The binder covered a patch of strand edges, loops and a short piece of helix on a peptidase A2 domain-containing protein from Elusimicrobia bacterium RIFCSPLOWO2_01_FULL_59_12. This surface mixed acidic and polar side chains with exposed nonpolar ones. All structures and binding outcomes here were inferred by computation, and none was measured.

Target sequence: MNKIQFPYKRYPGAPGAPPTCRPVIPVTLFAGKGVAEFHALIDSGADPCTFPGLVAKDLGFKIEKGERRLFSGIGDSVMAYRHTTLITVAKIRLAVEVYYSHQWDDMPFGLLGQEGFFSRFSVHFDYKKKLVHLSRYSL

Starting binder, a 117-residue nanobody: QWQLVESGGGLVQAGGSLRLSCTASGFALVRYNVGWYRQTAGNEREWVAFISTSGYTDYADSVKGRFTISRDNAKNTVYLQMNSLKPEDTAVYYCAASSMELRRRSWGQGTPVTVSS

Numbering runs sequentially along each chain and follows no antibody scheme. At the start, the binder's CDR2 reached from target Arg68 and Tyr81 to His102, Gln103 and Asp105, while CDR3 met target Asp76 and the stretch from Trp104 to Pro108. Each mutant was made from, and compared with, the best design so far, called the parent.

## Mutant 1

Ser52Leu + Tyr59Glu + Met100Val scored far below the parent. In CDR2, Ser52 had rested against target His102, and the Tyr59 backbone had hydrogen-bonded to target Arg68. In CDR3, Met100 had packed against target Trp104 and Met107. The mutant could not be placed reliably, and no single swap could be blamed.

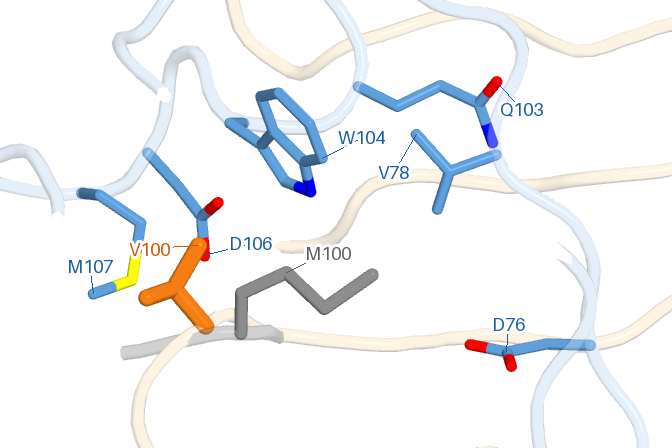
Met100Val on the parent's pose, with the old side chain gray, the new one orange, and target residues including Trp104, Asp106 and Met107 blue. Dashes in these pictures mark polar contacts in a single prediction; some don't hold up in repeat predictions, and the text doesn't count them.

## Mutant 2

With Phe50Gln, predicted affinity was much higher, and this mutant became the parent. The CDR2 phenylalanine had touched target His102 and Gln103. Glutamine kept only the Gln103 contact, while binder Trp47 in the framework gained one with target Leu70. A slimmer, polar side chain probably suited this polar spot better than a ring.

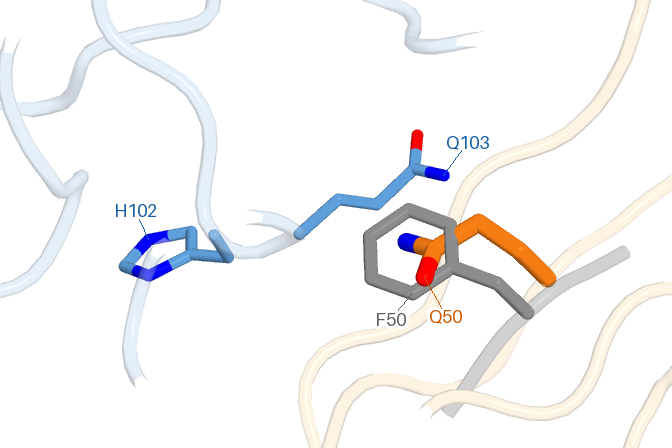
Phe50Gln beside target His102 and Gln103.

## Mutant 3

Asn33Leu + Glu101Phe was inferior by the score. Leucine in CDR1 still touched target Gln103 but lost asparagine's hydrogen bond to its backbone. In CDR3, Phe101 removed a negative charge near target Asp106 and spread over Tyr11, Met107, Pro108 and Phe109. Binder Thr53 also gained contacts with target Asp105 and Asp106, but binder Trp47 left target Leu70, Ser77 and Met79. The losses may have outweighed the gains.

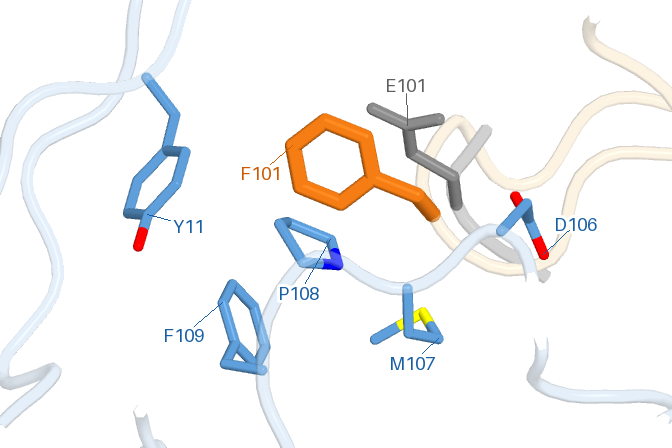
Glu101Phe among target Tyr11, Asp106, Met107, Pro108 and Phe109.

## Mutant 4

Tyr56Gln was expected to be a much weaker binder. The CDR2 tyrosine had lain against target His102, and with glutamine no dependable complex emerged. This single swap suggested that the histidine needed a broad aromatic partner.

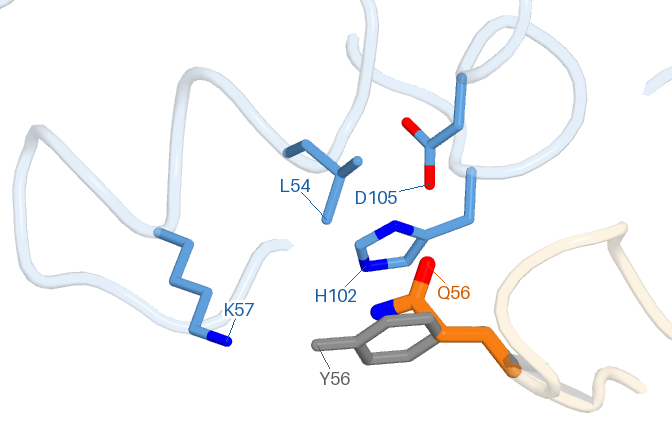
Tyr56Gln on the parent's pose, near target Leu54, Lys57, His102 and Asp105.

## Mutant 5

Gln50Phe + Thr53Tyr + Arg105Thr fell far below the parent in score, and its placement was uncertain. It restored the less favored ring beside target Gln103, added bulk where binder Thr53 had grazed target Asp105 and Asp106, and removed the CDR3 arginine that had formed a salt bridge with target Asp76. Any of these could have contributed.

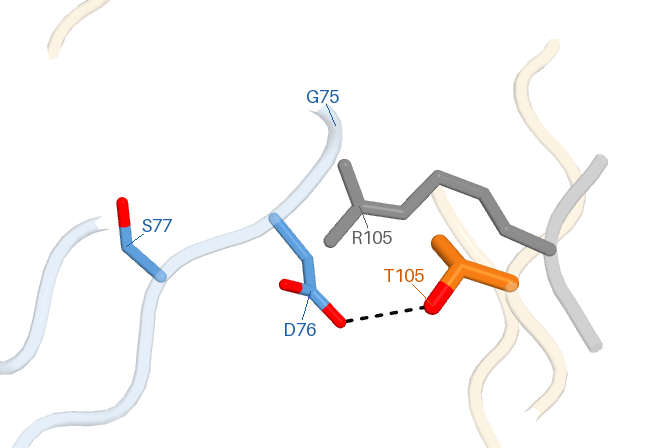
Arg105Thr beside target Gly75, Asp76 and Ser77.

## Mutant 6

For Gln50Tyr + Glu101Phe, predicted affinity was lower. Binder Tyr50 still met target Gln103, and binder Phe101 again reached target Tyr11 and the stretch from Asp106 to Phe109. However, binder Trp47 lost target Leu70. That contact had also been absent with Phe50, hinting that a ring at position 50 disturbed neighboring framework packing.

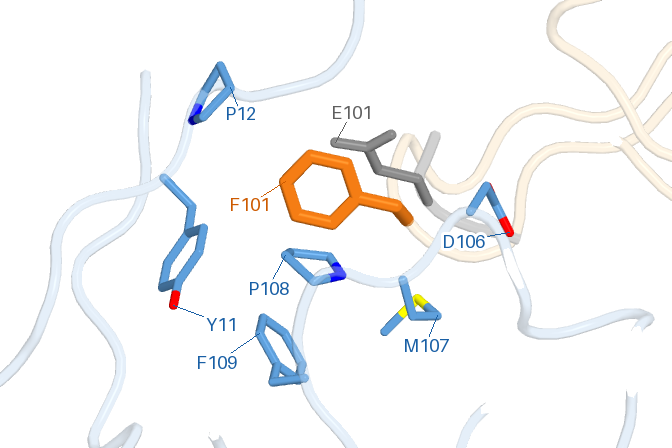
Glu101Phe with target Tyr11, Pro12 and Asp106 through Phe109.

## Mutant 7

Tyr56Arg proved far inferior by the score, and no binding position could be trusted. Arginine is long and has a flat tip, but it apparently could not replace the tyrosine ring against target His102, just as glutamine could not.

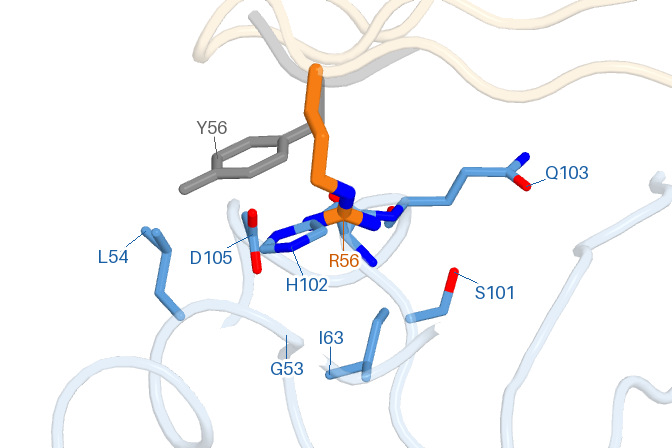
Tyr56Arg on the parent's pose, near target Leu54, His102, Gln103 and Asp105.

## Mutant 8

Tyr56Thr + Asp58Leu + Arg105Ser scored far below the parent. Besides removing the ring at target His102, it took away binder Asp58, which had formed a salt bridge with target Arg68 and a hydrogen bond with Tyr81, and the arginine paired with target Asp76. The complex was too uncertain to interpret, and these losses could not be separated.

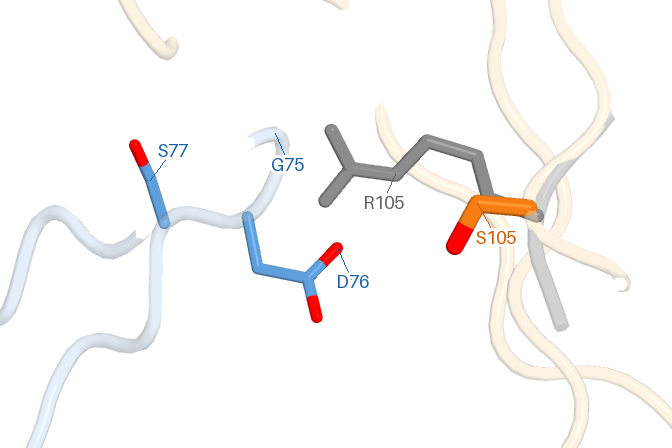
Arg105Ser on the parent's pose, beside target Gly75, Asp76 and Ser77.

## Mutant 9

Thr53Leu + Met100Phe scored about level with the parent, which was retained. Binder Leu53 made fuller contact with target Asp106 than threonine had. Binder Phe100 kept the backbone hydrogen bond to target Asp106 and the packing with Met107, but not with Trp104. Binder Arg105 also lost its packing against target Asp76. Small gains and losses may have cancelled.

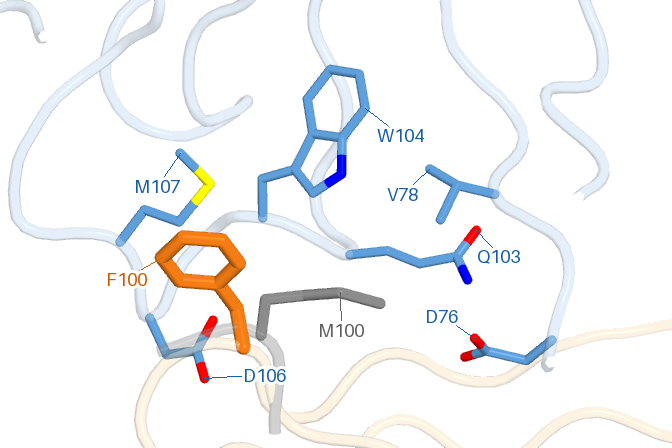
Met100Phe among target Asp76, Val78, Gln103, Trp104, Asp106 and Met107.

## Mutant 10

Tyr56Arg + Met100Leu + Arg104Ser had a much lower predicted affinity and gave no credible arrangement on the target. Binder Met100 had lain against target Trp104 and Met107, whereas binder Arg104 had only brushed target Ala14. Tyr56Arg had caused a large drop alone, so this result said little about the CDR3 swaps.

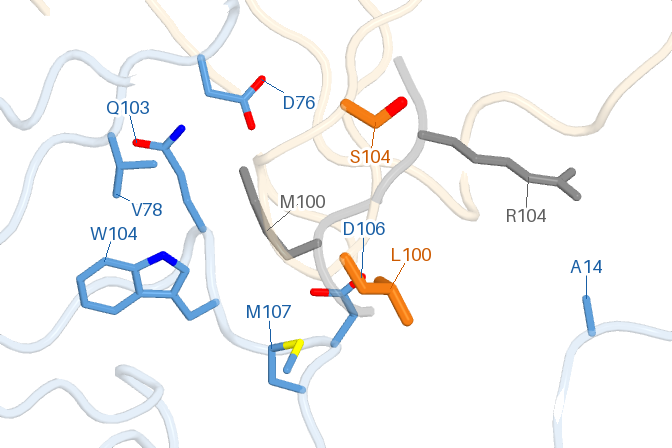
Met100Leu + Arg104Ser on the parent's pose, with target Ala14, Trp104, Asp106 and Met107.

## Mutant 11

Ser99Thr was far inferior to the parent by the score. Both serine and threonine at this CDR3 position hydrogen-bonded to target Asp106, so the contacts did not explain the drop. The extra methyl group might have constrained the loop.

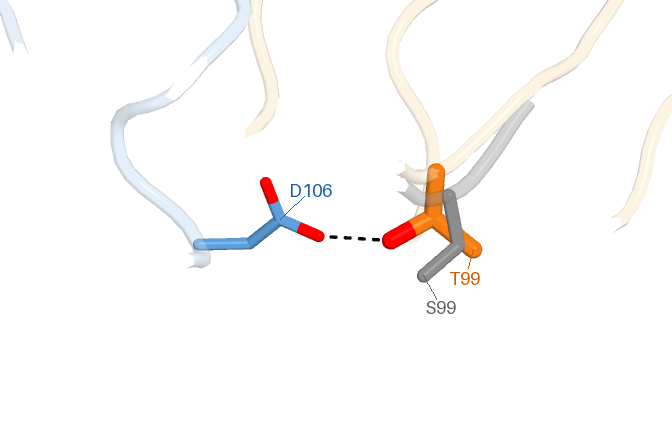
Ser99Thr beside target Asp106.

## Mutant 12

Ser54Thr + Met100Phe + Glu101Phe was expected to be a stronger binder, and all three swaps were carried forward. In CDR2, Thr54 preserved serine's contact with target Leu54 and hydrogen bond to Asp105. Binder Phe100 retained target Trp104 and Met107 and added Asp76, Val78 and Gln103. Binder Phe101 removed the like charge near target Asp106 and added Tyr11 and Met107. Both phenylalanines kept the backbone hydrogen bonds to target Asp106.

Broader packing and less repulsion plausibly helped. Still, each phenylalanine had appeared earlier in mutants that brought no gain, so the credit belonged to the combination.

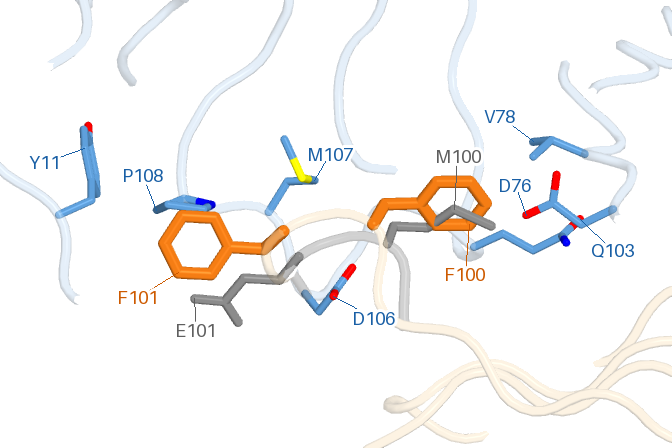
Met100Phe + Glu101Phe among target Tyr11, Asp76, Val78, Asp106, Met107 and Pro108.

## Mutant 13

Asn33Arg + Thr54Ser + Ser99Tyr scored far below the new parent and could not be positioned with confidence. Binder Asn33 had hydrogen-bonded to the target Gln103 backbone, and binder Ser99 to target Asp106. Their much larger replacements may have crowded these sites. The return to Ser54 seemed a less likely cause, since serine had made the same contacts as threonine.

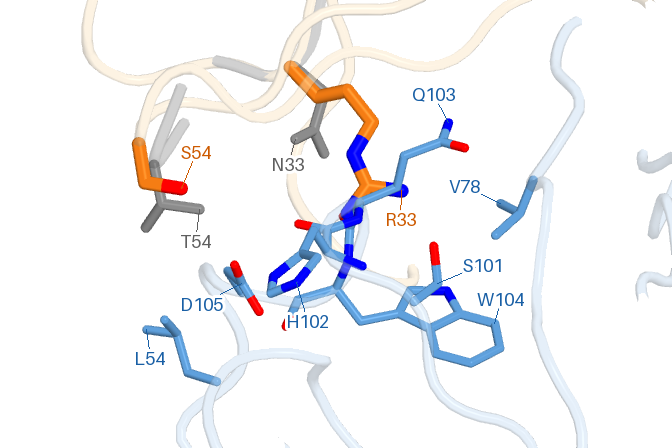
Asn33Arg + Thr54Ser on the parent's pose, near target Leu54, His102, Gln103 and Asp105.

## Mutant 14

With Ala28Thr + Asp58Asn + Arg104Tyr, predicted affinity was much lower. Before and after, binder position 28 had no stable target contact and position 104 only skimmed target Pro15. Binder Asn58 still touched target Met79 but lost the salt bridge to Arg68 and the hydrogen bond to Tyr81.

Binder Tyr59 also let go of target Arg68, and binder Tyr37 of target Asp76 and Ser77. New CDR3 contacts with target Pro12 and Ala14 did not compensate. The missing charge at position 58 was the likeliest cause, though it was not tested alone.

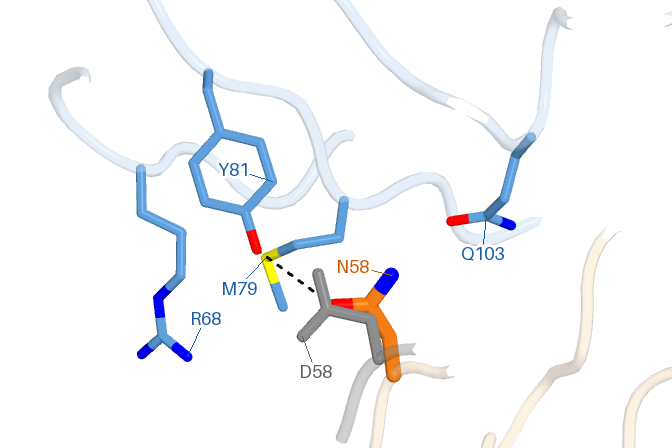
Asp58Asn with target Arg68, Met79, Tyr81 and Gln103.

## Mutant 15

Gln50Asn + Leu102Phe was superior by the score, and both swaps were kept. The shorter amide of binder Asn50 added a hydrogen bond to target Gln103. In CDR3, Leu102 had scarcely reached target Ala14, whereas phenylalanine lay against both Ala14 and Pro15.

Elsewhere, binder Phe100 gained target Pro108 and Phe109, and binder Thr53 settled against target Asp106. Binder Phe100 and Tyr37 lost contact with target Asp76, and binder Ser99 lost its hydrogen bond to target Asp106. Either swap, or both, could have driven the gain.

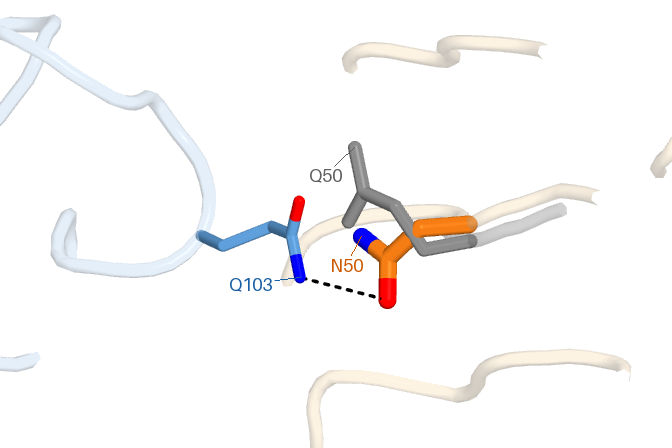
Gln50Asn beside target Gln103.

## The final design

Mutant 15 was the best overall and scored far above the starting nanobody. It carried Phe50Asn + Ser54Thr + Met100Phe + Glu101Phe + Leu102Phe, and its interface was predicted with confidence.

Final sequence: QWQLVESGGGLVQAGGSLRLSCTASGFALVRYNVGWYRQTAGNEREWVANISTTGYTDYADSVKGRFTISRDNAKNTVYLQMNSLKPEDTAVYYCAASSFFFRRRSWGQGTPVTVSS

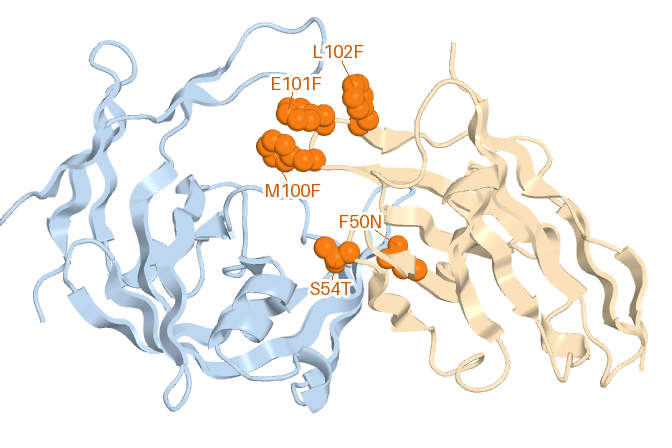
The whole final complex, with the target pale blue, the binder pale orange and side chains that differ from the start as orange spheres.

## What the target wanted

In CDR2, the predictions favored an amide at position 50 facing target Gln103, tyrosine at 56 against target His102, and a small hydroxyl side chain at 54 for target Asp105. Less directly, they supported binder Asn33 at the target Gln103 backbone, binder Asp58 at target Arg68 and Tyr81, and binder Arg105 at target Asp76. Framework Trp47 covered target Leu70, Ser77 and Met79.

In CDR3, they favored serine at 99 followed by three phenylalanines, although those rings were tested only in combinations. In the final model, binder Phe100 met target Pro108 and Phe109 while its backbone bonded to target Asp106, and binder Phe101 and Phe102 together covered the target loop from Pro12 to Pro15.

The clearest things to avoid were phenylalanine at binder position 50, glutamine or arginine at 56, and even the small step to threonine at 99. Combined swaps also argued against tyrosine at 50, replacing Asn33, and removing the charges at 58 and 105.